Q: The target is glutaredoxin from Actinomycetes: MHEVTVMTREGCHACADAISDVRRICAELGVSWSEQDVDADPELRAEYGDRIPVFLIDGVEHGYWKIEEDRFRRALAR

The starting nanobody, numbered sequentially along its chain, is: QVQLQESGGGLVQAGGSLRLSCAASGRTDSIYALGWFRQAPGKEREFVATIIWRFGITYYTDSVKGRFTISRDNAKNTVYLQMNSLKPDDTAVYYCAAALDRRLPVRELETYNYWGQGTQVTVSS

In silico complex, binder last:
Amino acid sequence: MHEVTVMTREGCHACADAISDVRRICAELGVSWSEQDVDADPELRAEYGDRIPVFLIDGVEHGYWKIEEDRFRRALAR
Amino acid sequence: QVQLQESGGGLVQAGGSLRLSCAASGRTDSIYALGWFRQAPGKEREFVATIIWRFGITYYTDSVKGRFTISRDNAKNTVYLQMNSLKPDDTAVYYCAAALDRRLPVRELETYNYWGQGTQVTVSS
């Protein structure tokens, strides 16, 4: 079972579509997901803050900005 | 060259609480994730919870969400597993584990390079 983390920032307009895709796909696959505010921690901001939204699967960076649905589904099927 | 020492196991009644500790020593600057697995008699070792050391991001197996909390103490190179609302099904040997490679998924047993010797948790009904 996988868990998805989406790195986001408050007021990030570009994140809304990505979050909508993650929510829909994870619900269909029964996969847990959550958002993480990069500004909650200087280390997160330094690592991810310039590239949000960033998608992690089980702690490993999968991609950023937009969900590529087929690729995302294949990663979660493994 | 990371050494892990668990403590805090014991016998507790259902509904009770325990707090496990795992102290890391050696080359602790190389640790990416530090977490907990458990193994009940006759079963395979399964993922419980882990924390990404640098970021404090936590992951849990579904059966413990809302009941267990993993946390860290950076100064002591120690992680804790606070286990509340314990059930007989939580009975197992609990192992602390450390992963070094941030490219590997933190829920997978094979990701973890170093292991403690385990601490027994027994939950009676």

A: All structures and binding changes here come from computational prediction, not from lab measurement.

Q: What does the first step, F55W in the binder's CDR2, do?

A: It is predicted to diminish binding, so the starting design remains the incumbent. Phe55 rests against Glu43, Leu44, Glu47 and Tyr48 on a target helix. With tryptophan the binder cannot be placed reliably, perhaps because the larger ring does not fit.

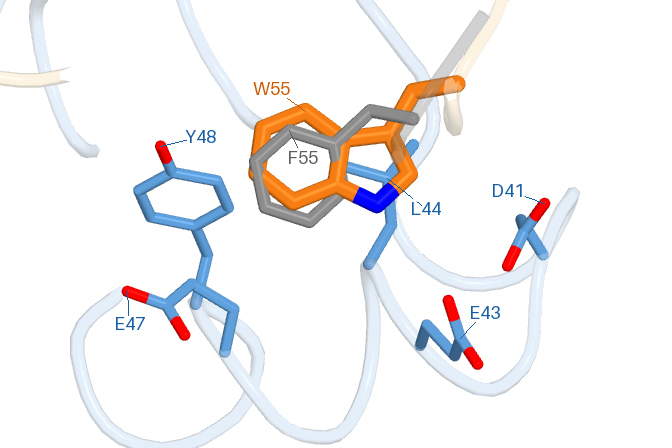
F55W near target Glu43, Leu44, Glu47 and Tyr48, with the old side chain gray, the new one orange and target residues blue. Throughout, dashed lines are the polar contacts of just the one model drawn; the description keeps to bonds found in a majority of the models.

Q: And R107F, in CDR3?

A: Computed binding goes up, and the change is kept. Arg107 touches target His2 and forms salt bridges with Glu3 and Asp58. Phenylalanine gives up the bridges but lies against all three residues and Met1, while binder Tyr59 loses contact with Asp58. A broad ring may suit this patch better than a charge.

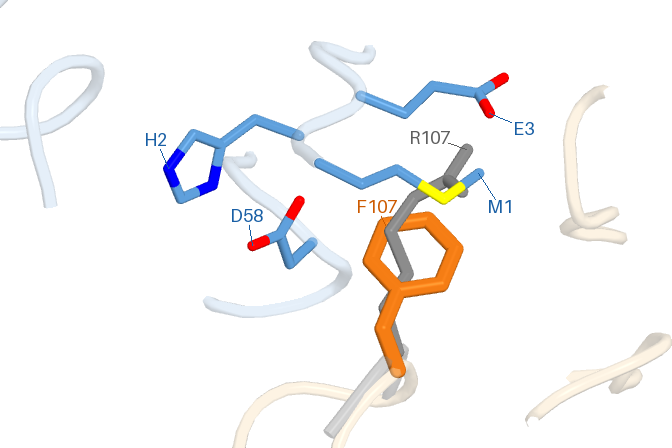
R107F beside target Met1, His2, Glu3 and Asp58.

Q: What about I57L in CDR2?

A: The modelled interface improves, giving a new incumbent. Binder Ile57 touches target Leu44, whereas leucine reaches Gln36 as well. Moving the branch farther from the backbone probably gives a closer fit.

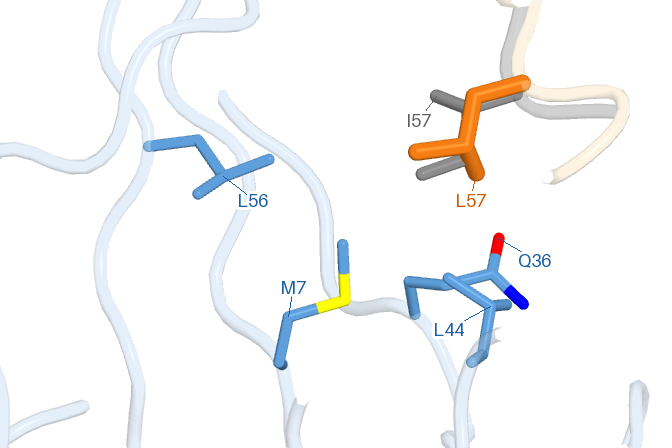
I57L among target Met7, Gln36, Leu44 and Leu56.

Q: How does R102V in CDR3 fare?

A: It is predicted to bind far worse and is dropped. Arg102 only grazes target Glu47 and Val60 in the incumbent, yet valine leaves the binder's position uncertain. Arg102 forms a salt bridge with Glu47 in the starting design, so its charge may matter more than these light contacts suggest.

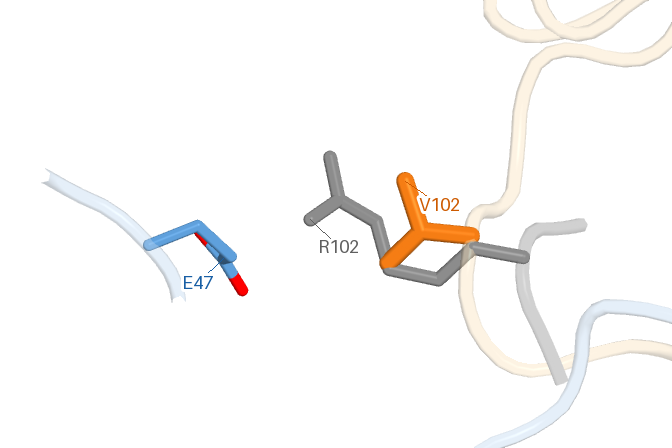
R102V near target Glu47.

Q: What happens with F107I?

A: Computed binding goes down sharply, so Phe107 stays. Isoleucine keeps target Asp58 but loses Met1, His2 and Glu3, although binder Tyr59 regains Asp58. The smaller, branched side chain apparently cannot cover what the ring covers.

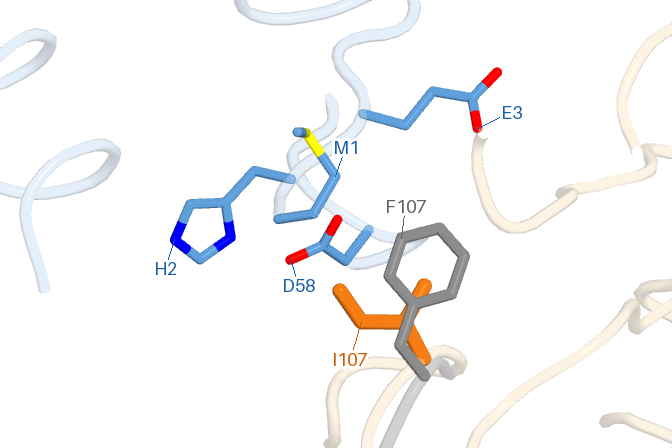
F107I beside target Met1, His2, Glu3 and Asp58.

Q: And P105H in CDR3?

A: Predicted binding is essentially unchanged, and the incumbent stands. Proline brushes target Asp58 and Val60. Histidine settles against both and the target's Ile57, and hydrogen-bonds to Asp58. The cost of taking polar groups out of water might offset these added contacts.

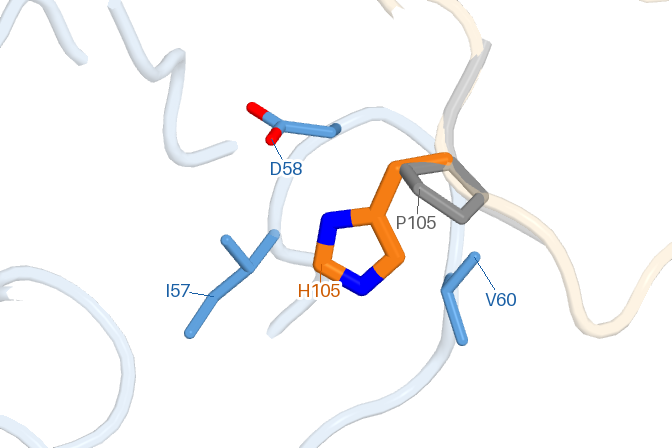
P105H with target Ile57, Asp58 and Val60.

Q: What does R54N do in CDR2?

A: The modelled interface deteriorates badly, and the change is rejected. Arg54 lies along target Glu43 and forms salt bridges with it and Glu47. Short, neutral asparagine hardly reaches Glu43. Binder Leu57 picks up target Met7, but the lost charge pairing probably outweighs that.

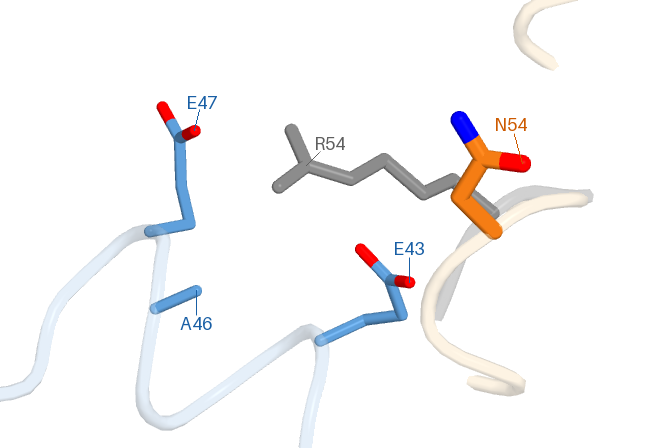
R54N facing target Glu43, Ala46 and Glu47.

Q: The next step pairs L104K with E108D, both in CDR3. What follows?

A: Together they are predicted to boost binding, and both carry forward. Leu104 skims target Val60, while lysine skims Asp58 too. Binder position 108 makes no lasting target contact either way. A positive charge near an acidic surface could help, but neither change can be credited alone.

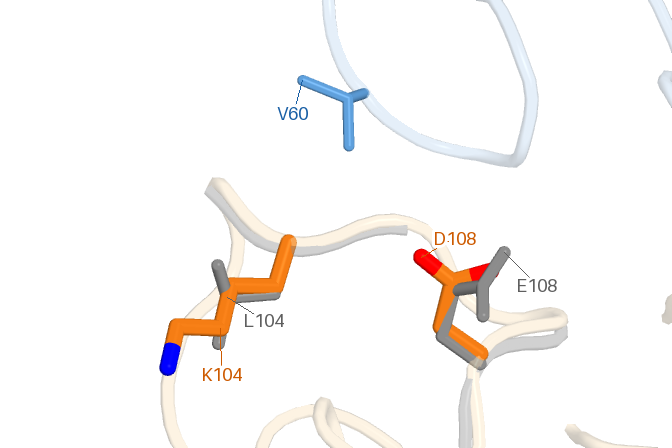
L104K and E108D, shown with target Val60.

Q: What about A33S in CDR1?

A: This variant is predicted to bind better and becomes the incumbent. Neither alanine nor serine touches the target consistently. Elsewhere, binder Val106 gains packing against target Asp58, and binder Tyr32 loses its hydrogen bond to the backbone of target Gly59. The loops may shift, but the contacts do not clearly explain the gain.

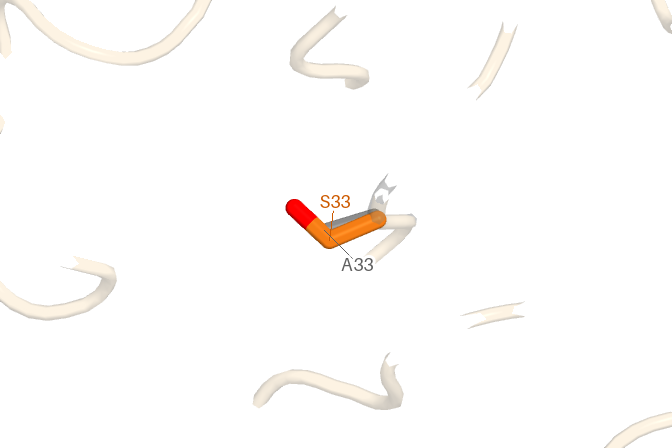
A33S, with no target residue close enough to draw.

Q: How does L57Y turn out?

A: Computed binding goes down steeply, so leucine is retained. Leu57 now nestles against target Met7, Gln36 and Leu44, whereas tyrosine yields no dependable model of the complex. Its rigid ring may be too bulky for this site.

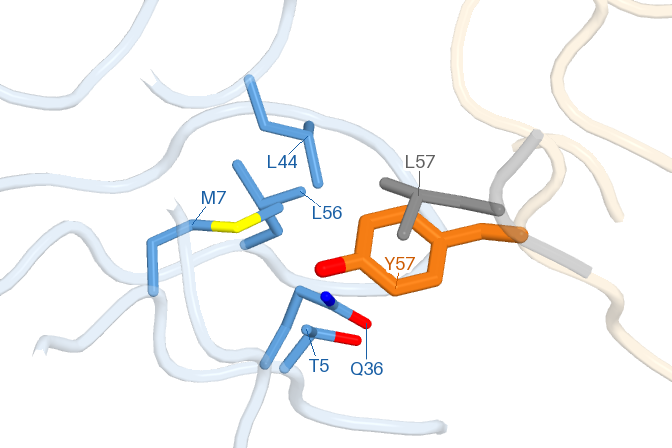
L57Y among target Thr5, Met7, Gln36, Leu44 and Leu56.

Q: And K104M?

A: Computed binding holds about level, and Lys104 stays. Methionine keeps the faint contact with target Val60 and loses that with Asp58. This suggests that a positive charge is not essential here.

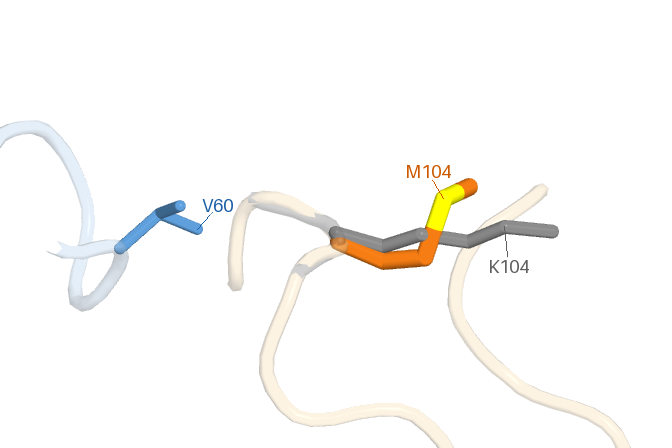
K104M near target Val60.

Q: What comes of Y59H in CDR2?

A: It is predicted to diminish binding greatly and is discarded. Tyr59 leans on target Glu3 and Gly59, and with histidine no reliable binding arrangement emerges. The smaller, more polar ring may fail to supply the same packing surface.

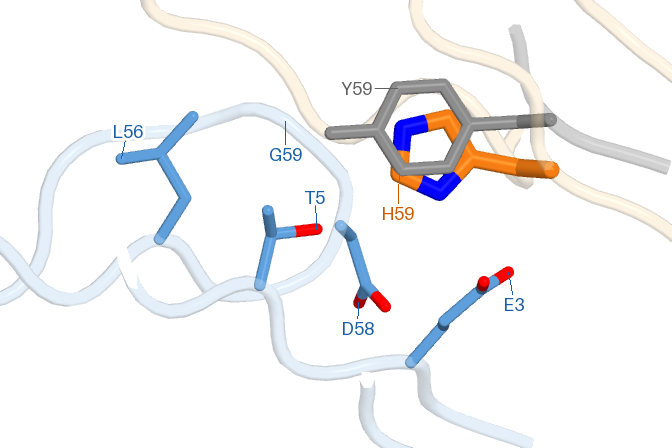
Y59H near target Glu3, Thr5, Asp58 and Gly59.

Q: What about R103F in CDR3?

A: The modelled interface deteriorates, so the incumbent holds. Both side chains only graze target Val60, leaving the result unexplained by contacts. Losing positive charge near an acidic surface is one possible cause.

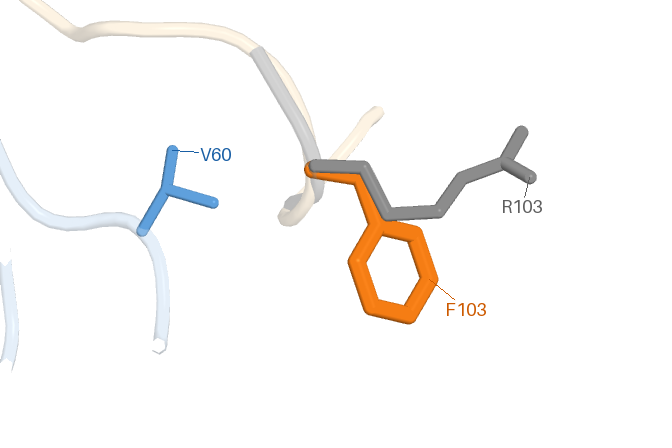
R103F beside target Val60.

Q: How does L57N compare with the incumbent?

A: It is predicted to bind much worse and is set aside. Leucine's contacts with target Met7, Gln36 and Leu44 give way to an uncertain complex. Asparagine has a similar branched shape but is polar, which suggests that this site favors a hydrophobic side chain.

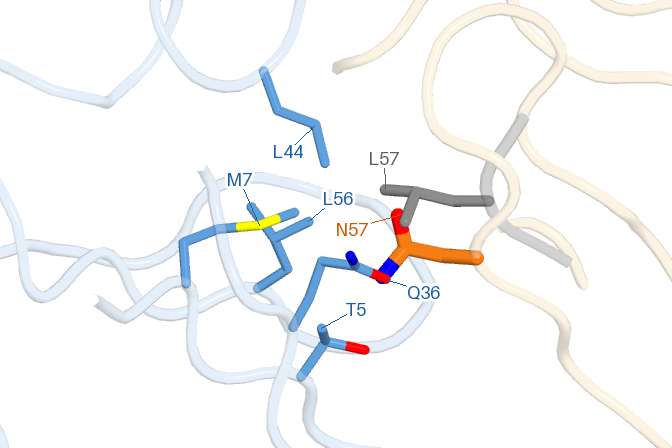
L57N among target Thr5, Met7, Gln36, Leu44 and Leu56.

Q: And D108N?

A: The prediction hardly moves, so Asp108 remains. Neither residue has a persistent target contact, consistent with the negative charge here mattering little.

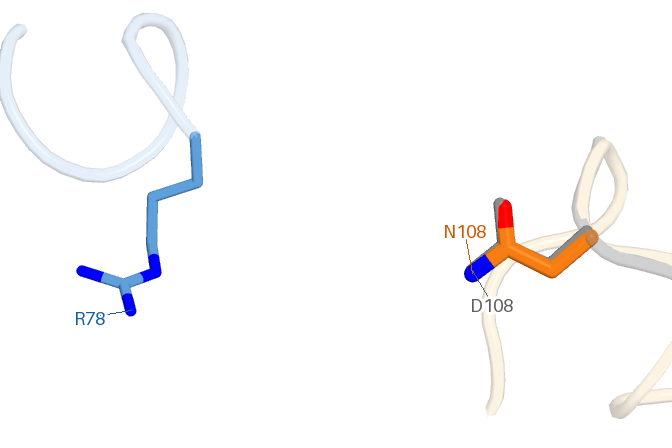
D108N, shown with target Arg78.

Q: What does F55V do?

A: Computed binding goes far down, and Phe55 is kept. Valine still meets target Glu43, Leu44 and Glu47 but misses Tyr48. Binder Arg54 also loses its packing against Glu43, though binder Tyr32 recovers its hydrogen bond to target Gly59. With tryptophan also disfavored, phenylalanine seems to match the available space.

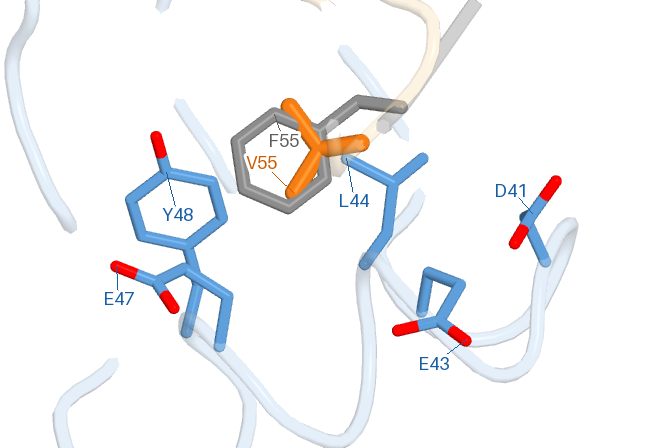
F55V near target Glu43, Leu44, Glu47 and Tyr48.

Q: What happens with R54Y?

A: The modelled interface deteriorates severely, leaving the incumbent in place. Arginine's salt bridges to target Glu43 and Glu47 disappear, and tyrosine merely brushes Asp41 and Glu43. Like asparagine, this larger neutral residue seems unable to replace the charge pairing.

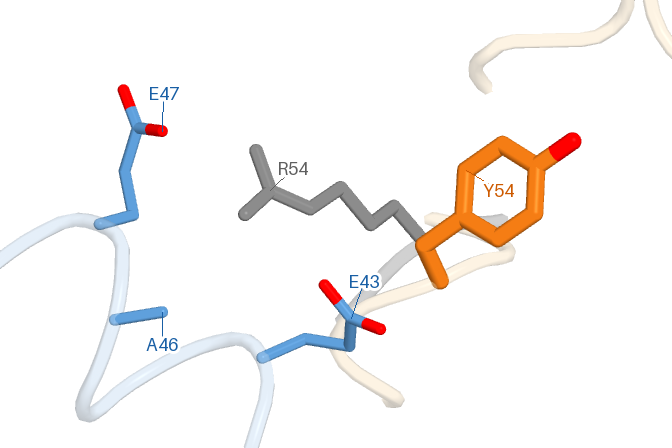
R54Y facing target Glu43, Ala46 and Glu47.

Q: And a step combining R54K with K104P?

A: The pair is predicted to bind far worse, and neither is adopted. In the incumbent, Arg54 bridges target Glu43 and Glu47, and Lys104 lightly touches Asp58 and Val60. The variant has no trustworthy placement. Lysine may lack arginine's reach and hydrogen-bonding geometry, or proline may distort CDR3, but the effects cannot be separated.

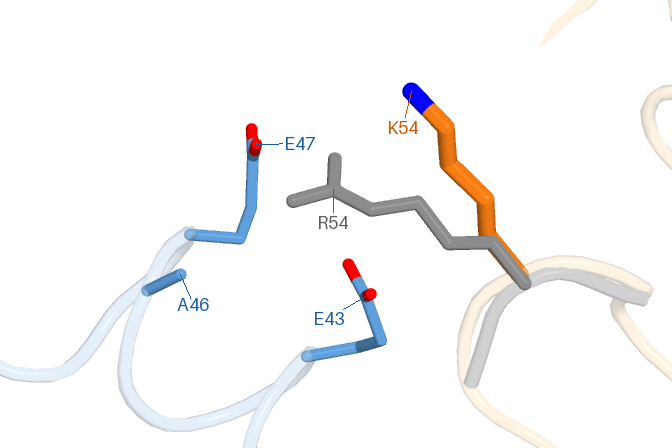
R54K near target Glu43, Ala46 and Glu47, with the variant laid onto the earlier design's pose.

Q: What does F107R do in the current incumbent?

A: It is predicted to diminish binding strongly, so phenylalanine stays. Arginine restores the salt bridges to target Glu3 and Asp58, and binder Tyr59 touches Asp58 again, but the ring's packing against His2 and Glu3 is lost. Aromatic coverage again appears to outweigh charge pairing here.

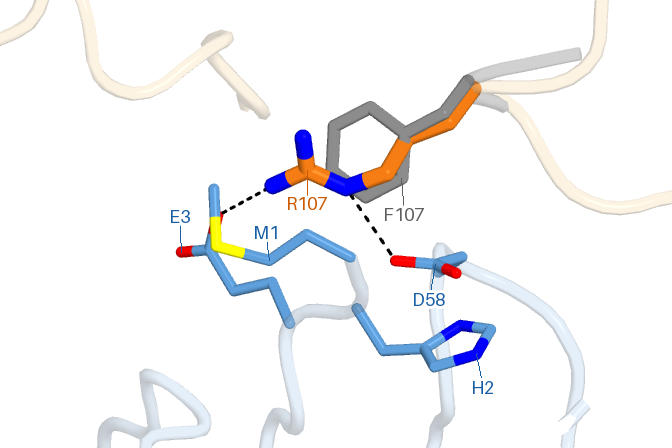
F107R beside target Met1, His2, Glu3 and Asp58.

Q: Which design is best overall?

A: The one carrying A33S, I57L, L104K, R107F and E108D. It is predicted to bind far better than the start, with a confidently modelled interface.

Its sequence is: QVQLQESGGGLVQAGGSLRLSCAASGRTDSIYSLGWFRQAPGKEREFVATIIWRFGLTYYTDSVKGRFTISRDNAKNTVYLQMNSLKPDDTAVYYCAAALDRRKPVFDLETYNYWGQGTQVTVSS

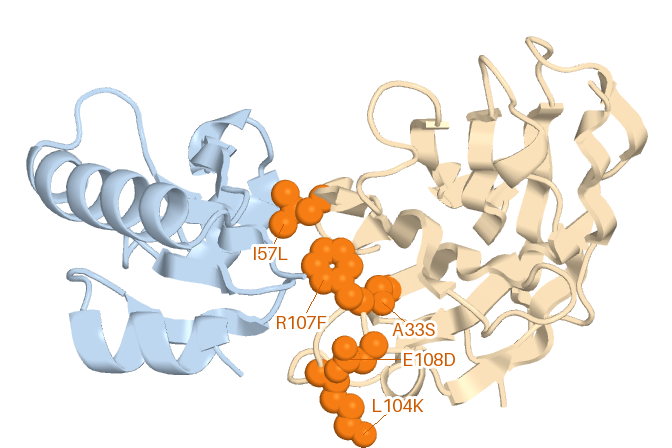
The final complex, with the target pale blue, the binder pale orange and side chains that differ from the start as orange spheres.

Q: So what does this target want from a binder?

A: In CDR2, the predictions favor Arg54 to pair with target Glu43 and Glu47, and Phe55 to cover that helix as far as Tyr48. They also favor the medium-sized, hydrophobic Leu57 against target Met7, Gln36 and Leu44, and the ring of Tyr59 against Glu3 and Gly59.

In CDR3, they favor Arg102 for a salt bridge to target Glu47, and aromatic Phe107 across His2, Glu3 and Asp58. Binder Val106 adds a backbone hydrogen bond with target Asp58, and framework Lys65 pairs with target Glu3, though neither binder position is varied. Binder positions 104, 105 and 108 appear more tolerant.

The predictions argue against replacing the binder's arginines at 54, 102 or 103 with neutral residues, enlarging or shrinking Phe55, putting a bulky or polar residue at 57, using histidine at 59, or giving up the ring at 107, even in exchange for salt bridges.